Target, barstar (barnase inhibitor) from Kribbella: MSFLNLPPDWSESPLSDTTLAADVVDLCVSAGDRRLGLFKAIFCDQEDRFRGGVDISLRDRHGQLHLTDCRTVLEPLVAALSDHPDLGVLLALGRPGPESWPAVDNQWAELSADICNEAGVRLLAFYVASADHIRRVEAPVNV

Starting nanobody: QVQLQESGGGLVQPGGSLRLSCAASGTIRLNVDMGWYRQAPGKERELVASITSDGSTKYAESVEGRFTISRDNVKNTLYLQMNSLKPEDTAMYYCRDELLGSWGQGTQVTVSS

Modelled complex:
């Protein structure tokens, strides 16, 4: 767990730094959140500095992570962000299960990237927080 | 959508107390700067109190010492405790998400003898 190495002024550094971003996700998505399910949006400014976050509980899904849940959670958020072109978002899926679950992780990352792109919202990265791991998921990029 | 809903307003006598609450939906937890604003008839909406995501608070001079903003992260609820209420505190009170600029619908506070 690397969040213990975060300096007290870490919020002044850009979340485009992948080491920092992983440590911040590790801080922001607790062990309980990963066990019960959580979708986390971390907002950043024009320099990718932390500005706050929104957590949406997935505990009512009982560990069943359907793509319709991704759209249901993310669409209202990107609609709210449409009036704030100065903000970007870093997304994290806290979930139970193995550290790599491509059938869930890749589909959620891909759909999230599509939704953000359609709405003109800057998506910094998509992370998965499992019990013992923070992992960045690479989503396909449109050409 | 992130929707904010205020509650706890009402009619109270001068010197009385009220506690306002503001919550997003029960599945949503906000970790952003938040504020309470008020608007009296014929006046501009004014900031009453604010709290940062890390818990630092600020107050309008007219309410300092009488009002307390607080946040309960377990209940996902923002509060405004209003003591020693005066007729001048009569207004519609709104909570605001200071990052995204979202407003609640407001709750009326009326201080009248």
């Amino acid at each position: 767990m690397s969040f213990l190495n975060l300096p007290p002024d870490w919020s002044e550094s850009p979340l485009s730094d992948t080491t920092l971003a992983a440590d911040v996700v590790d801080l922001c998505v607790s062990a309980g959140d990963r066990r019960l399910g959580l979708f986390k949006a971390i907002f950043c400014d024009q320099e990718d500095r932390f500005r706050g976050g929104v957590d949406i509980s997935l505990r009512d899904r009982h560990g069943q992570l359907h793509l319709t849940d991704c759209r249901t959670v993310l669409e209202p958020l990107v609609a709210a962000l449409s009036d704030h072109p100065d903000l970007g978002v870093l997304l994290a899926l806290g979930r139970p299960g193995p550290e790599s679950w491509p059938a869930v992780d890749n589909q959620w990352a891909e759909l999230s990237a599509d939704i953000c792109n359609e709405a003109g919202v800057r998506l910094l990265a998509f992370y998965v927080a499992s019990a013992d791991h923070i992992r960045r998921v690479e989503a396909p990029v449109n050409v | 959508q992130v929707q904010l809903q205020e509650s706890g307003g009402g009619l109270v006598q001068p010197g009385g107390s009220l506690r306002l609450s503001c919550a997003a939906s029960g599945t949503i937890r906000l970790n952003v700067d938040m504020g309470w604003y008020r608007q009296a008839p014929g006046k501009e909406r004014e900031l009453v109190a604010s709290i940062t995501s890390d818990g630092s608070t600020k107050y309008a001079e007219s309410v300092e010492g009488r009002f307390t903003i607080s946040r309960d992260n377990v209940k996902n609820t923002l509060y405004l405790q209003m003591n020693s209420l005066k007729p001048e505190d009569t207004a519609m009170y709104y909570c605001r998400d200071e990052l995204l600029g979202s407003w609640g619908q407001g709750t009326q506070v009326t201080v009248s003898s």

The site centres on a target strand running through Gly53, Val54, Asp55 and Ser57. The nanobody's CDR1 lies along it, with Thr27, Arg29 and Asn31 making backbone hydrogen bonds to target Ser57, Asp55 and Gly53, respectively. From CDR3, Leu99 and Leu100 cover a largely hydrophobic patch around target Phe43. Numbering is sequential along each chain and follows no antibody scheme.

All structures and effects on binding here are computed predictions, not measurements. Each mutant is made from, and compared with, the best design so far, called the incumbent.

## Mutant 1

V32F/L100I scores far below the starting design, which remains the incumbent. Binder Val32 only grazes target Gly52 and Gly53, while Leu100 rests on target Phe43. The mutant has no reliable pose, so crowding by the new ring and a poor fit of the branched isoleucine are only possibilities.

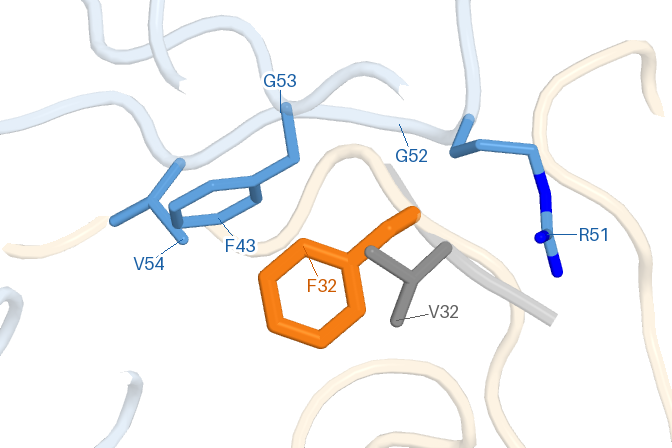
V32F, with the old side chain in gray, the new one in orange, and target residues including Phe43, Gly52 and Gly53 in blue. Only one of the repeated predictions is pictured each time, with dashes for its possible hydrogen bonds; a bond that most other predictions lack is treated as absent in the text.

## Mutant 2

R29Y/L30M/G101S also scores far below the incumbent. Binder Arg29 forms salt bridges with target Asp33 and Asp55, Leu30 lies against target Val54, and Gly101 skims target His84. Tyrosine cannot supply arginine's charge, but the mutant's placement is too uncertain to show which substitution matters.

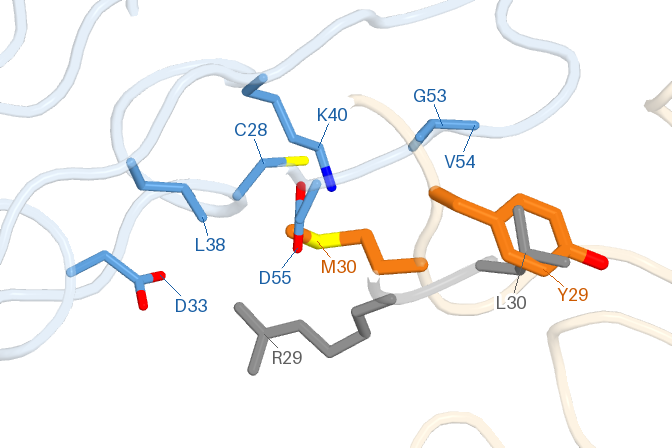
R29Y/L30M laid onto the earlier design's pose, near target Asp33, Val54 and Asp55.

## Mutant 3

With L30R/L99I, the design scores far below the incumbent. Both leucines make packing contacts, Leu30 with target Val54 and Leu99 with target Phe43, Arg51 and Leu87. Adding charge at one position and moving the branch point at the other could spoil that fit, though no dependable pose emerges to confirm it.

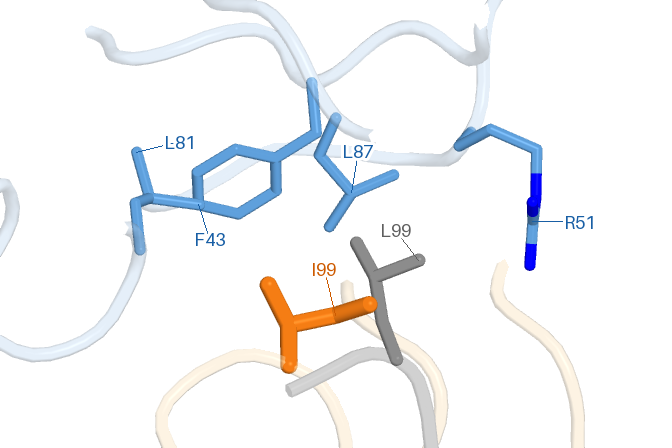
L99I among target Phe43, Arg51, Leu81 and Leu87.

## Mutant 4

L99F/G101Y scores far below the incumbent. Aromatic rings replace both a well-seated leucine and the glycine beside target His84. CDR3 may lack room for them, but this is a guess, since the mutant cannot be placed with confidence.

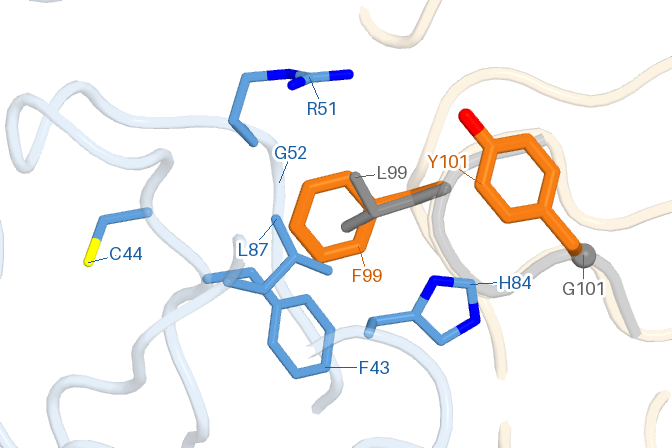
L99F/G101Y superposed on the earlier design's pose, with target Phe43, Arg51, His84 and Leu87.

## Mutant 5

The pair R29I/L99R scores far below the starting design. It removes the salt bridges of binder Arg29 and puts a positive charge where Leu99 meets target Phe43, Leu87 and the already positive Arg51. That chemistry looks unfavorable, although there is again no trustworthy pose to inspect.

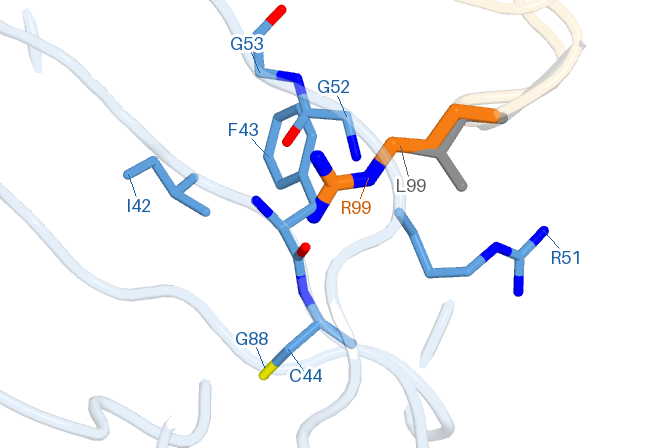
L99R laid onto the earlier design's pose, beside target Phe43 and Arg51.

## Mutant 6

R29K/N31Y/T57I scores above the starting design and becomes the incumbent. Binder Tyr31 keeps the backbone bond to target Gly53, adds packing against target Phe3, Gly53 and Asp55, and hydrogen bonds to that aspartate. Lys29 retains the backbone bond to target Asp55 but loses arginine's salt bridges, and binder position 57 has no lasting contact before or after.

Tyrosine's broad ring and polar tip offer the likeliest explanation, but the substitutions are not tested separately, and all three carry forward.

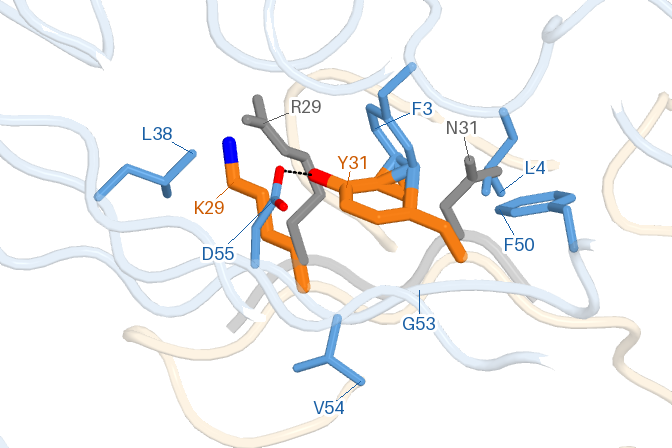
N31Y and R29K, with target Phe3, Gly53, Val54 and Asp55.

## Mutant 7

I28V/K29Q scores about level with the incumbent and is not kept. Binder Val28, like isoleucine, only brushes target Val54, Asp55 and Ile56, and Gln29 preserves the backbone bond to target Asp55. A main-chain bond needs no side-chain charge, which may be why glutamine can stand in for lysine.

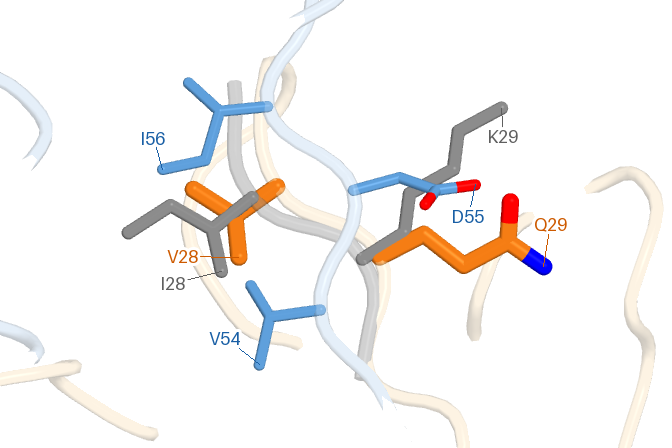
I28V/K29Q alongside target Val54, Asp55 and Ile56.

## Mutant 8

I28V/S53Y scores above the incumbent, and both substitutions are adopted. In CDR2, Ser53 hardly reaches target Leu4, whereas Tyr53 settles against target Phe50. Binder Val28 makes the same light contacts as isoleucine and also appeared in the level-scoring previous mutant, so the new hydrophobic contact is the more plausible source of the gain.

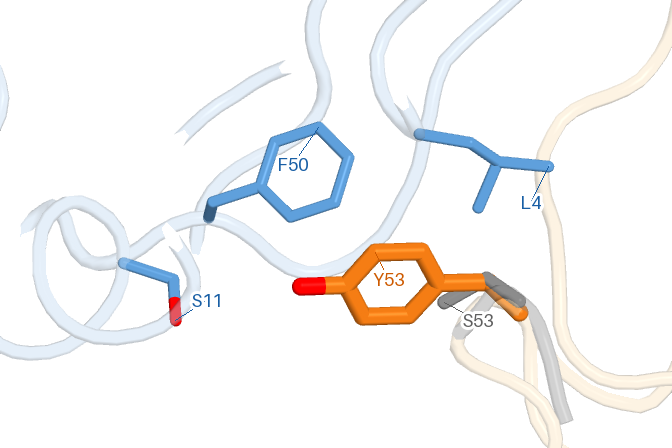
S53Y with target Leu4, Ser11 and Phe50.

## Mutant 9

Y31R/V32F scores far below the new incumbent. It gives up the ring that lies on target Phe3 and Gly53 and adds bulk next door. No reliable pose results, as in the earlier mutant containing V32F, which casts suspicion on binder Phe32 without isolating it.

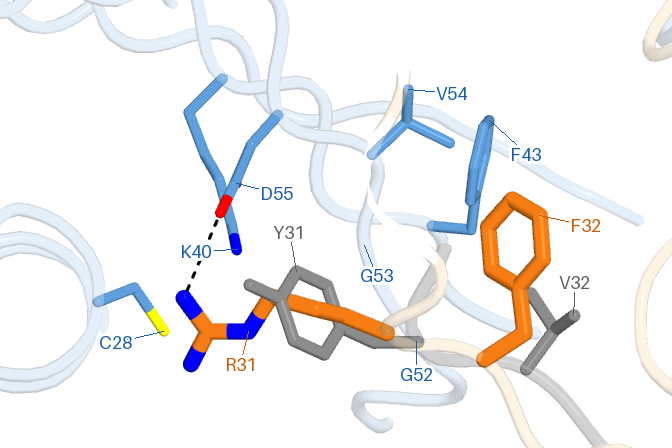
Y31R/V32F near target Lys40, Phe43, Gly53 and Asp55.

## Mutant 10

Y31H/L99W scores below the incumbent. Binder His31 holds on to target Gly53 but loses target Phe3 and Asp55. Trp99 keeps target Leu87 while leaving Phe43 and Arg51, and the backbone bond to target His84 passes from binder Leu100 to Trp99. Elsewhere, binder Val32 reaches target Phe43, and Tyr53 gains hydrogen bonds to target Arg51 and the Phe50 backbone. These additions apparently do not make up for the losses.

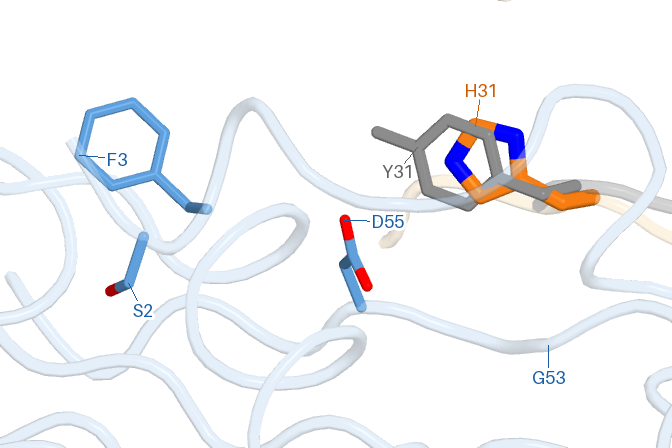
Y31H beside target Phe3, Gly53 and Asp55.

## Mutant 11

The triple substitution Y31F/Y53K/L99F scores far below the incumbent. Binder Phe31 packs as tyrosine does but, lacking the hydroxyl, loses the hydrogen bond to target Asp55. Lys53 lies against target Phe50 and Arg51, and Phe99 keeps leucine's partners. The missing bond and a lysine near an arginine may both cost something, but such modest contact changes do not explain the size of the drop.

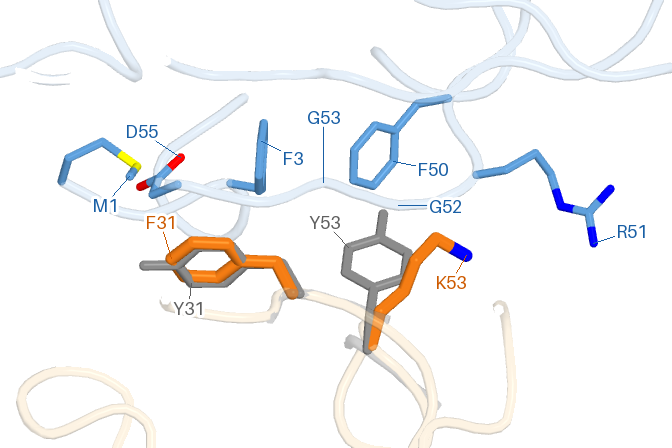
Y31F and Y53K, with target Phe3, Phe50, Arg51 and Asp55.

## Mutant 12

With Y31I/L99I, the design scores below the incumbent. Binder Ile31 still meets target Phe3 and Gly53 but offers nothing to Asp55. Ile99 loses target Leu87, while binder Val32 picks up target Phe43. Hydrophobic character alone seems insufficient here, since each isoleucine reaches only part of the surface its predecessor covers.

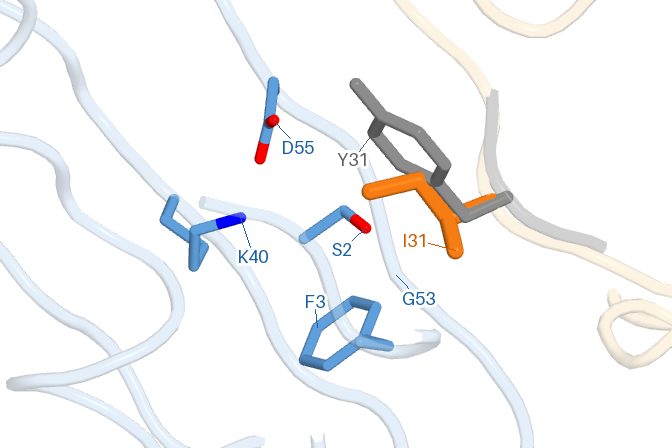
Y31I facing target Phe3, Gly53 and Asp55.

## Mutant 13

T27V/Y31R scores below the incumbent. Binder Val27 maintains the backbone bond to target Ser57. Arg31 keeps only its backbone bond to target Gly53, without tyrosine's packing or its hydrogen bond to target Asp55. The contact losses fall at position 31, making it the likelier cause.

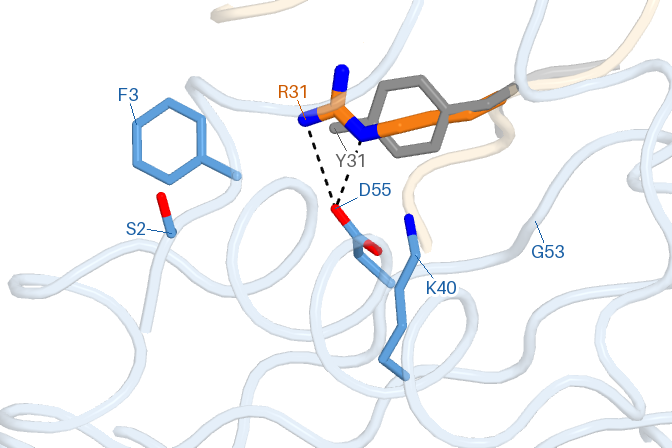
Y31R with target Phe3, Lys40, Gly53 and Asp55.

## Mutant 14

V28N/K29Y scores far below the incumbent. Binder Asn28 loses a faint contact with target Val54, while Tyr29 keeps its backbone bond and adds packing against target Met1 and Asp55. The contacts do not account for this result. A polar residue at position 28 might unsettle CDR1 itself, but that is speculation.

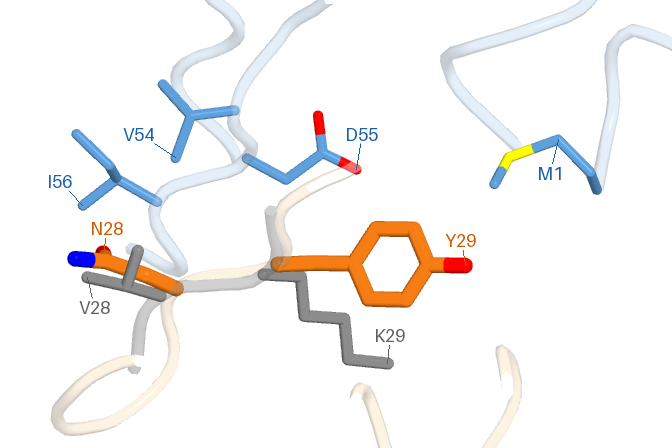
V28N/K29Y near target Met1, Val54, Asp55 and Ile56.

## Mutant 15

The combination Y31R/D54S scores below the incumbent. This time binder Arg31 forms a salt bridge with target Asp55, but it also approaches the positive target Lys40 and again lacks tyrosine's packing. Binder Ser54 gives up only a glancing contact with target Leu4. A salt bridge beside a like charge may be a poor exchange for a well-placed ring.

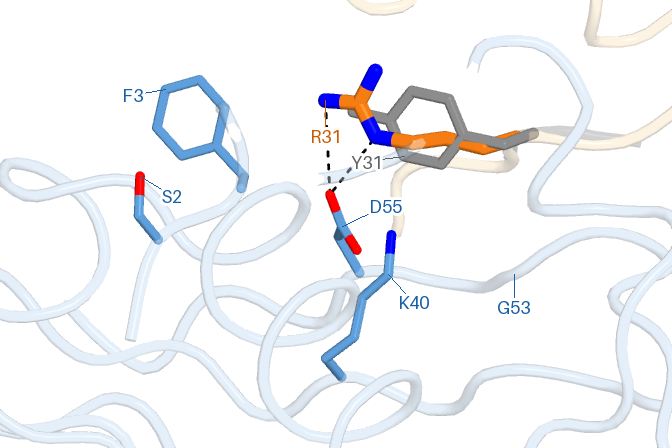
Y31R shown with target Lys40 and Asp55, along with Phe3 and Gly53.

## Mutant 16

K29R/Y53P scores below the incumbent. Binder Arg29 makes the same backbone bond to target Asp55 as lysine, without recovering its original salt bridges. Pro53 loses target Phe50 and merely skims Leu4, although binder Val32 gains target Phe43. The lost packing, or proline's constraint on the CDR2 backbone, could explain the decline.

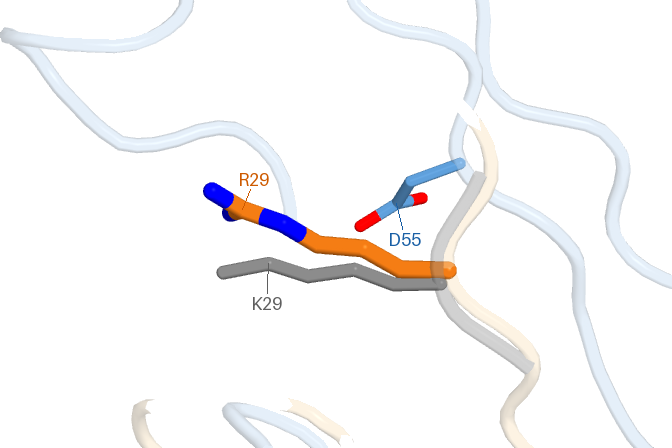
K29R beside target Asp55.

## Mutant 17

K29R/Y53L scores above the incumbent and replaces it. Binder Arg29 again keeps just the backbone bond, while Leu53 maintains the packing against target Phe50. This mutant differs from the previous one only at position 53, so leucine is clearly preferred to proline, plausibly because it reaches that ring. The contacts do not show why the new pair outscores Lys29 with Tyr53.

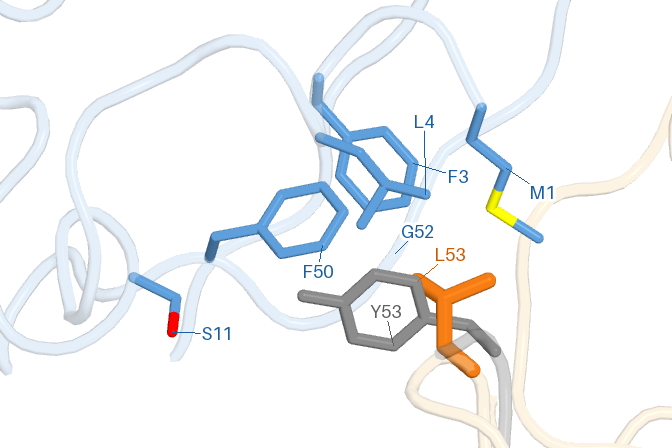
Y53L with target Phe3, Leu4 and Phe50.

## Mutant 18

L30W/L99M scores far below the incumbent, which stays in place. Despite its size, binder Trp30 only brushes target Gly53 and Val54, where leucine sits against Val54. Met99 retains target Phe43, Arg51 and Leu87, and binder Val32 gains target Phe43. A poor fit of tryptophan is a reasonable inference, though the more flexible methionine may contribute.

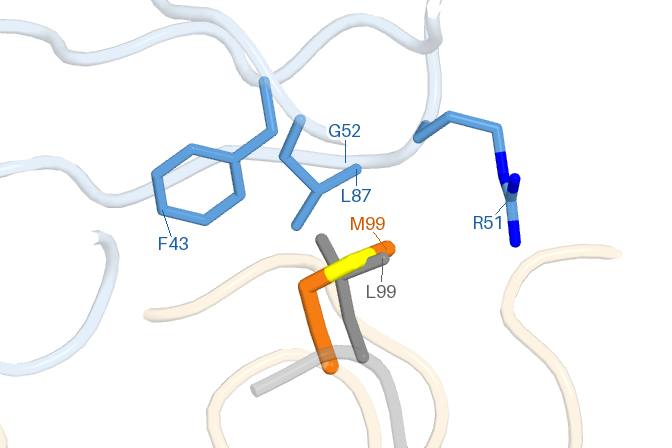
L99M among target Phe43, Arg51 and Leu87.

## The resulting design

The best design overall is mutant 17: QVQLQESGGGLVQPGGSLRLSCAASGTVRLYVDMGWYRQAPGKERELVASITLDGSIKYAESVEGRFTISRDNVKNTLYLQMNSLKPEDTAMYYCRDELLGSWGQGTQVTVSS

It carries I28V/N31Y/S53L/T57I, with position 29 restored to arginine. It scores far above the starting design, and its interface is predicted with confidence. In this model, binder Tyr31 lies against target Met1, Gly53 and Asp55, so its earlier partner, target Phe3, is not a constant one.

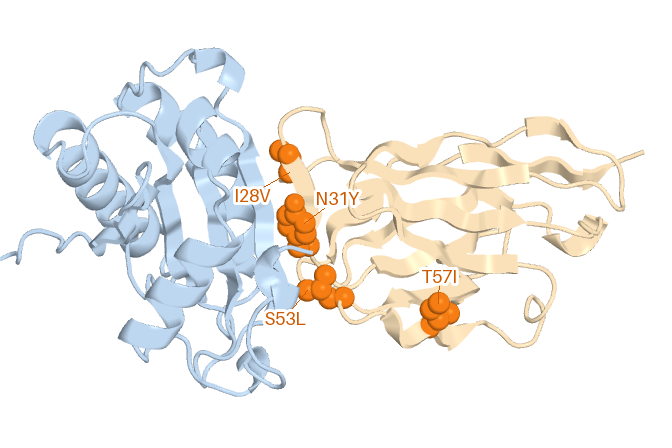
The whole final complex, with the target in pale blue, the binder in pale orange and the side chains that differ from the start as orange spheres.

## What this target wants

The predictions favor a CDR1 that pairs its backbone at positions 27, 29 and 31 with target Ser57, Asp55 and Gly53. At binder position 31 they favor tyrosine, which combines ring packing with a hydrogen bond to target Asp55. Position 29 accommodates the long polar side chains of arginine, lysine and glutamine, and the starting salt bridges appear dispensable.

Around that strand, the predictions favor hydrophobic side chains of fitting shape: Leu30 against target Val54, leucine or tyrosine at binder position 53 against target Phe50, Leu99 against target Phe43, Arg51 and Leu87, and Leu100 against target Phe43 and Leu81, with a backbone hydrogen bond to His84.

They disfavor replacing binder Tyr31 or the leucines at 30, 99 and 100, even with similar residues. Mutants with asparagine at 28, tyrosine or isoleucine at 29, phenylalanine at 32, proline or lysine at 53, or a replacement for Gly101 also score lower. Because these substitutions all came in combinations, the best-supported cautions are the recurring ones: keep the tyrosine at 31 and the leucines at 30 and 99.